Target, small ribosomal subunit protein bS16 from unclassified Elusimicrobiota (possibly one domain of it): MVRIRFQREGKPGQAYYRLVAVDRRAKRDGRPIEVIGYYNPRLEKEKLKLDEARLTYWRSQGALPSDTVKNLLVESGIWKPTK

Starting design, a 94-residue minibinder: SEEKKEYKKLLEEFEKGLEEDIEEIKNDPNLSKEEKKRKRKMLIITVATQLDDETLEELGFTKEEAERIQNLLNELSDEGLEEVLEILREKRAQ

Folding the sequences together gives this model.
């Protein structure tokens, strides 16, 4: 099963995050199946850059976000319950 | 080790910056109550993103402690955030 989670990039204090689709059985530091976006919480604007088509695809395949990713997507107005 | 000293220092700076961010939201005269609430939620999400399992493990938290911290943060409540801050302060004092 595929999970959607953050993967940390950069150095401590200068971190930004890839939003990745990754196999559930893979190690936390394993290579992702796909990078679908980027999140930099320290920016004043446009903290989240997301390929929404790729997010939609992975959701259709049953991918589940981590709790933190889900909270970000909900608060950003991107995550809607499936009908 | 040298790596642990760097992380402890960054944790201290992180905690200070977080406290400043909380105060800045509280004191911003241009934000409505609802806008302040949303900004606090986004701040908590930022904290949860930064304190991922790998980071917490490097800081010396057990898997159980890391799960507790993540659960508290993902409640998106001011109370959960304050409890996490206390946990971090206690860890840094060790």
């Amino acid at each position: 099963m595929v999970r959607i989670r953050f993967q940390r990039e950069g150095k401590p204090g200068q971190a930004y995050y890839r939003l990745v689709a990754v196999d559930r059985r893979a190690k936390r530091d394993g290579r992702p199946i796909e990078v679908i976006g980027y999140y930099n919480p320290r920016l004043e604007k446009e903290k989240l850059k997301l390929d929404e088509a790729r997010l939609t695809y992975w959701r259709s395949q049953g991918a589940l976000p981590s709790d933190t990713v889900k909270n970000l997507l909900v608060e950003s107005g991107i995550w809607k319950p499936t009908k | 080790s040298e790596e642990k000293k760097e992380y402890k220092k960054l944790l201290e700076e992180f905690e200070k910056g977080l406290e400043e961010d909380i105060e800045e939201i509280k004191n911003d005269p241009n934000l409505s109550k609802e806008e302040k609430k949303r900004k606090r939620k986004m701040l908590i999400i930022t904290v949860a993103t930064q304190l991922d399992d790998e980071t917490l493990e490097e800081l010396g938290f057990t898997k159980e402690e890391a799960e507790r911290i993540q659960n508290l943060l993902n409640e998106l409540s001011d109370e959960g955030l304050e409890e996490v801050l206390e946990i971090l302060r206690e860890k840094r004092a060790q």

The site combines a helical face of the target (D67, T68, N71, L72, E75, S76), strand residues (F6, R8, Y17, Y39, L48) and loops (P12, G13, R28, D29, P41). Binder helix 2 runs across the helical face and the aromatic residues, helix 3 sits by the two arginines, and helix 4 meets D67, T68 and N71.

All structures and outcomes here come from computation, with no affinity measured. Each mutant is built on and compared with the incumbent, the best design so far. Substitutions always refer to the binder.

G80A ranks far worse than the starting design. G80, in helix 5, has no consistent contact with the target, yet the alanine mutant cannot be placed reliably. Contacts do not explain this; the binder's own fold may need glycine's small size or backbone freedom.

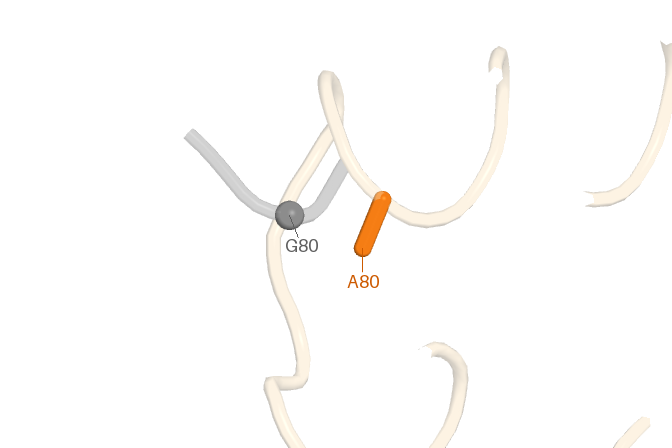
G80A, with no target residue near enough to draw; close-ups show the old side chain in gray, the new one in orange and target residues in blue. Throughout, dashed lines are the polar contacts of just the one model drawn; the text follows the consensus of the predictions, so the two can differ.

L10I ranks better and becomes the incumbent. Both side chains, in helix 1, only graze target P12, but binder T55 now packs against that proline. Moving the side-chain branch may help by settling helix 3 against the target loop.

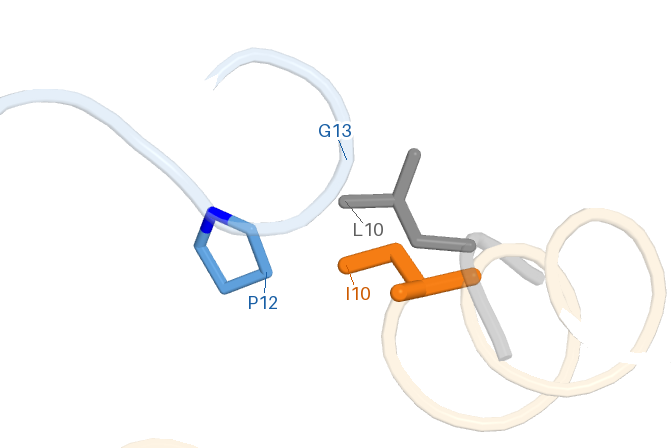
L10I beside target P12 and G13.

I10V is predicted to weaken binding sharply. With one carbon fewer, the side chain loses its light touch on target P12. Binder T55 also comes off P12, and binder E54 no longer packs on target R8. Position 10 seems to need enough bulk to support these helix 3 contacts.

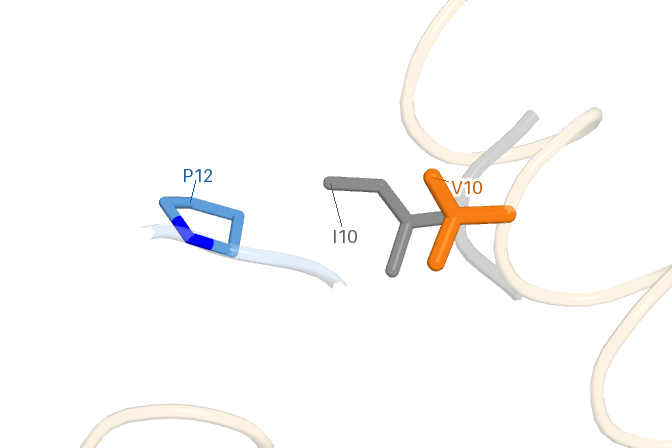
I10V beside target P12.

I45Q ranks far worse. Binder I45, in helix 2, packs against target N71, L72 and E75, whereas the glutamine mutant has no trustworthy pose. A polar amide probably makes a poor cover for L72 and the carbon portions of its neighbors.

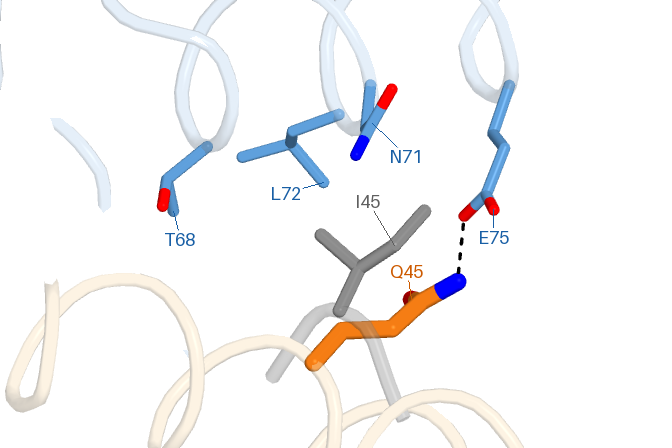
I45Q with target T68, N71, L72 and E75.

I45S is also expected to hurt badly, and its placement is again uncertain. Serine gives up both the size and the hydrophobicity that isoleucine brings to the target helix.

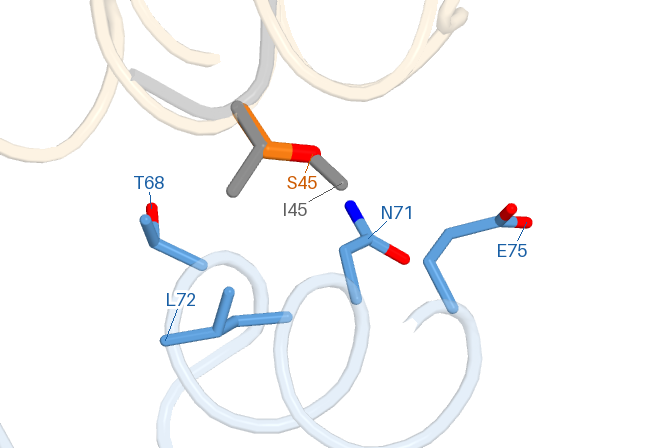
I45S laid onto the incumbent's pose, with target T68, N71, L72 and E75.

E54V ranks far below the incumbent. There, binder E54 in helix 3 packs on target R8 and R28 and forms a salt bridge with R8, despite lying near the like-charged D29. Valine keeps no stable contact, and binder T55 leaves target P12. A new backbone hydrogen bond between binder N74 and target N71 does not compensate. The arginine contacts appear to outweigh any repulsion from D29.

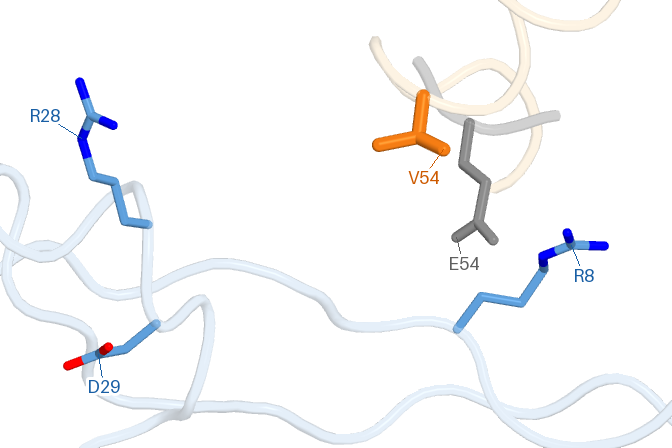
E54V among target R8, R28 and D29.

With E58L, predicted binding weakens greatly. Binder E58, one helical turn beyond E54, also forms a salt bridge with target R8. Leucine cannot pair with the charge and finds no lasting contact. The packing of binder E54 on R8 and of T55 on target P12 goes too, suggesting that the bridge steadies helix 3.

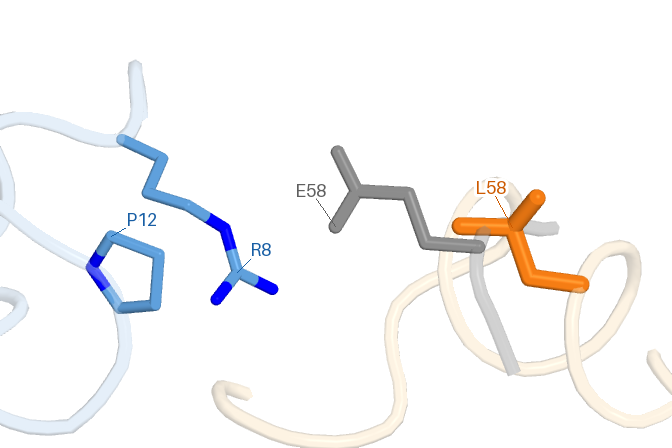
E58L near target R8 and P12.

N74F is expected to hurt severely. Binder N74, in helix 4, packs on target D67 and hydrogen-bonds to T68 and N71. The mutant yields no dependable pose, plausibly because a bulky ring without hydrogen-bonding groups fits this polar patch poorly.

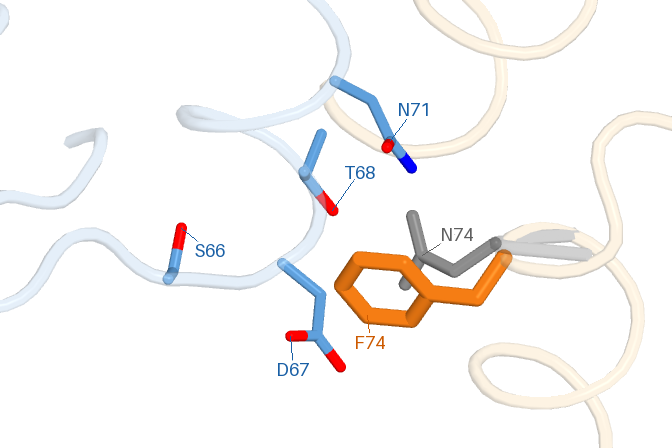
N74F laid onto the incumbent's pose, with target S66, D67, T68 and N71.

I45N ranks far worse, with no reliable placement on the target. Three polar side chains of different lengths now give the same result, so hydrophobic packing around target L72 is the likely requirement.

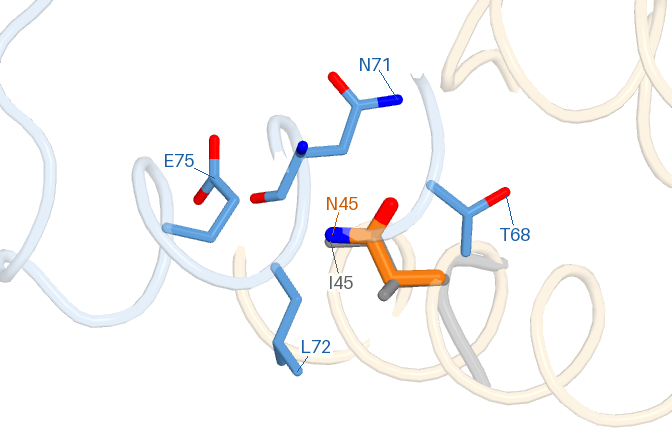
I45N laid onto the incumbent's pose, with target T68, N71, L72 and E75.

E54A ranks worse. Alanine just brushes target R28, the salt bridge to R8 is gone, and binder T55 again loses target P12. Both replacements at 54 point to the value of a long acidic side chain. The contacts leave unclear why alanine costs less than valine, though it generally suits helices better.

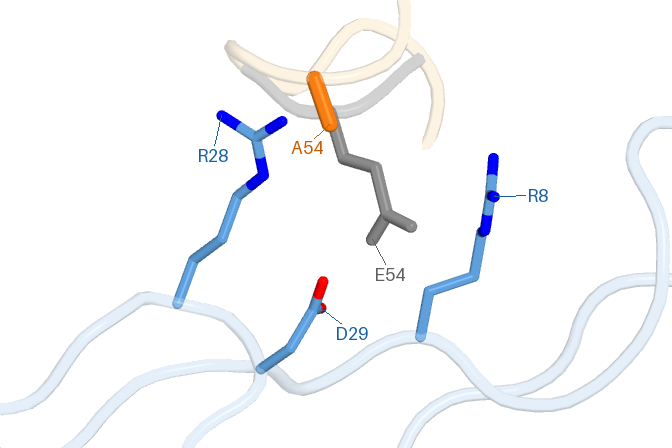
E54A among target R8, R28 and D29.

T49I is predicted to strengthen binding and joins L10I in the incumbent. Threonine, in helix 2, already packs on target F6, Y17 and Y39; isoleucine keeps all three and reaches T68. Binder Q50 gains packing on Y17, while binder T46 loses it on target P41. The aromatic patch likely prefers the larger, fully nonpolar side chain, which retains threonine's branching.

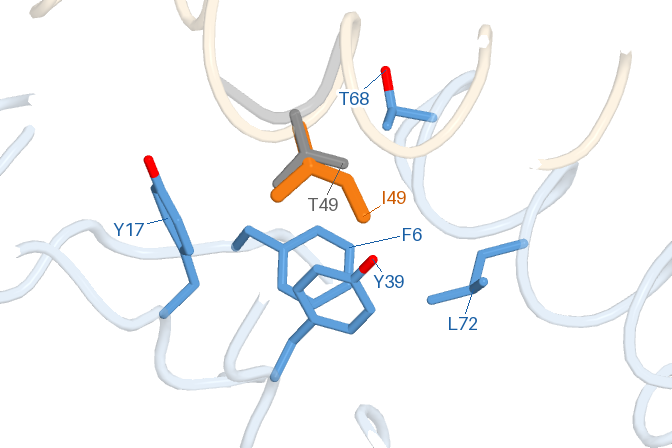
T49I with target F6, Y17, Y39, T68 and L72.

E58S is expected to hurt. Short, neutral serine gives up the salt bridge to target R8 and makes no regular contact. In helix 2, binder T46 loses its hydrogen bond to target Y39, and I49 its packing on T68. Polarity alone seems no substitute for glutamate's charge and reach.

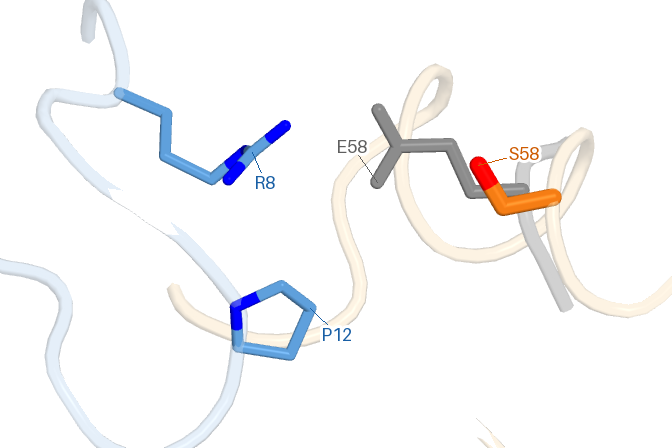
E58S near target R8 and P12.

T55N ranks much worse. Binder T55, in helix 3, hydrogen-bonds to target R8 and packs on P12, while asparagine merely skims R8. Binder Q50 loses packing on target Y17 and P41, and E54 on R8, although binder T46 regains P41. Threonine's paired hydroxyl and methyl probably serve the arginine and proline together in a way the amide cannot.

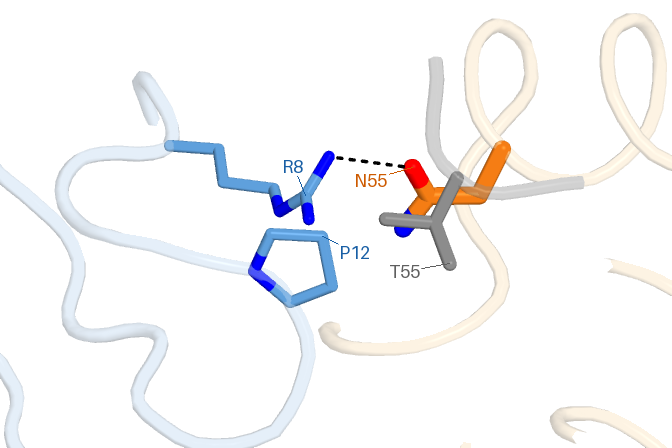
T55N near target R8 and P12.

D52Y is predicted to weaken binding substantially. Binder D52, in the loop between helices 2 and 3, only lightly touches target R8 and Y17. Tyrosine packs on target F6, and binder Y7 gains target P12, but three packing contacts vanish: binder Q50 with Y17, E54 with R8 and T55 with P12. The large ring may win its contact by displacing its neighbors.

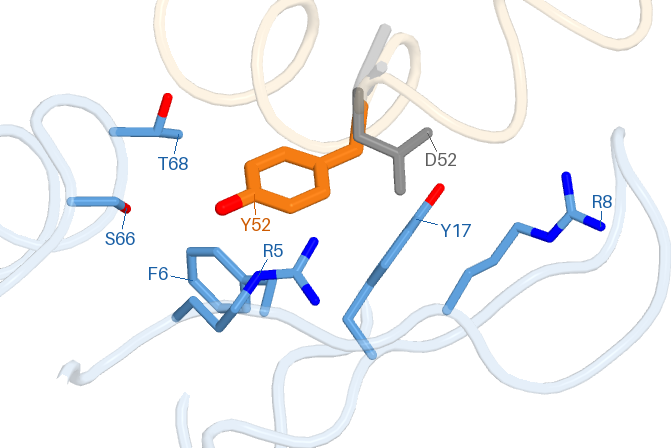
D52Y with target R5, F6, R8, Y17, S66 and T68.

E58L, now on the incumbent carrying T49I, ranks worse. Leucine again forfeits the salt bridge to target R8, and binder T55 loses its hydrogen bond to that arginine. Binder D52 forms its own salt bridge with R8, which may be why the penalty is milder than before.

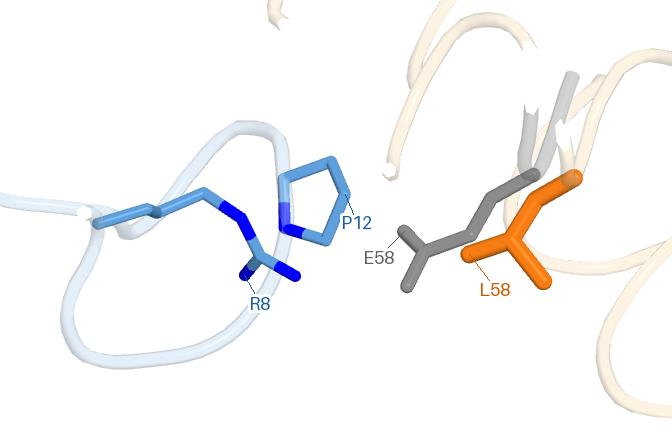
E58L in the design carrying T49I, near target R8 and P12.

L76M ranks better and is carried forward. Both side chains pack on target N71 from the loop after helix 4. Binder K41 gains packing and a salt bridge with target E75, and binder T46 trades its hydrogen bond to target Y39 for packing. Target T68 loses the packing of binder I49 and the hydrogen bond from N74. Flexible methionine may let the binder reseat slightly, though these mixed changes do not single out a cause.

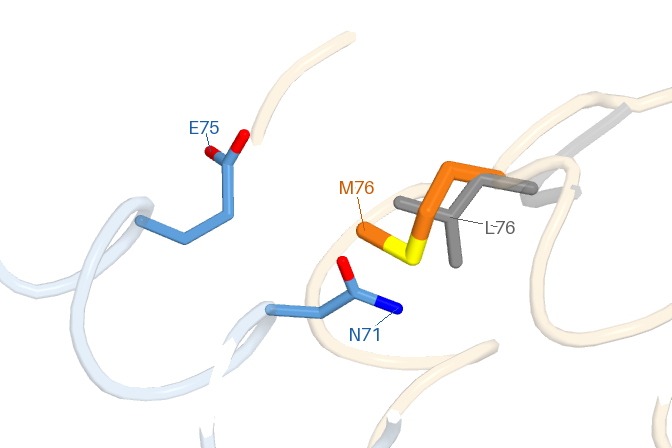
L76M beside target N71 and E75.

The best design overall is L10I+T49I+L76M. It ranks far better than the start, and its interface is predicted with confidence.

Final sequence: SEEKKEYKKILEEFEKGLEEDIEEIKNDPNLSKEEKKRKRKMLIITVAIQLDDETLEELGFTKEEAERIQNLLNEMSDEGLEEVLEILREKRAQ

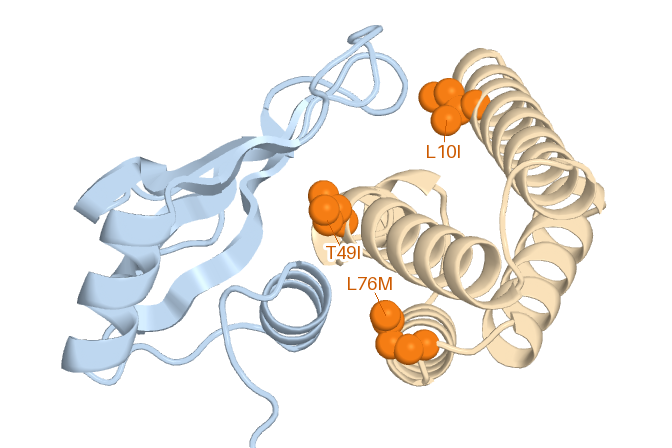
The final complex, with the target pale blue, the binder pale orange and the side chains that differ from the start as orange spheres.

Against this target, the predictions favor a hydrophobic helix 2 face with polar contacts on either side. Binder I45 covers target N71, L72 and E75, and I49 covers F6, Y17 and Y39. Binder M42, T46, A48 and Q50 add packing, while R38 and K41 engage target E75, though none of those six is tested by substitution.

Around target R8, the predictions favor glutamates at binder 54 and 58 for salt bridges, with threonine at 55 to hydrogen-bond to R8 and pack on P12. Isoleucine at 10 also rests on P12 in the final design. At target N71, the preferred residues are asparagine at binder 74 for hydrogen bonding and methionine at 76 for packing.

The changes expected to hurt are polar residues at 45, loss of charge at 54 or 58, asparagine at 55, aromatic rings at 52 or 74, and shortening 10 to valine. Glycine is favored over alanine at 80, even without a target contact. All three predicted gains come from modest substitutions that end in a hydrophobic side chain and keep that position's existing contacts.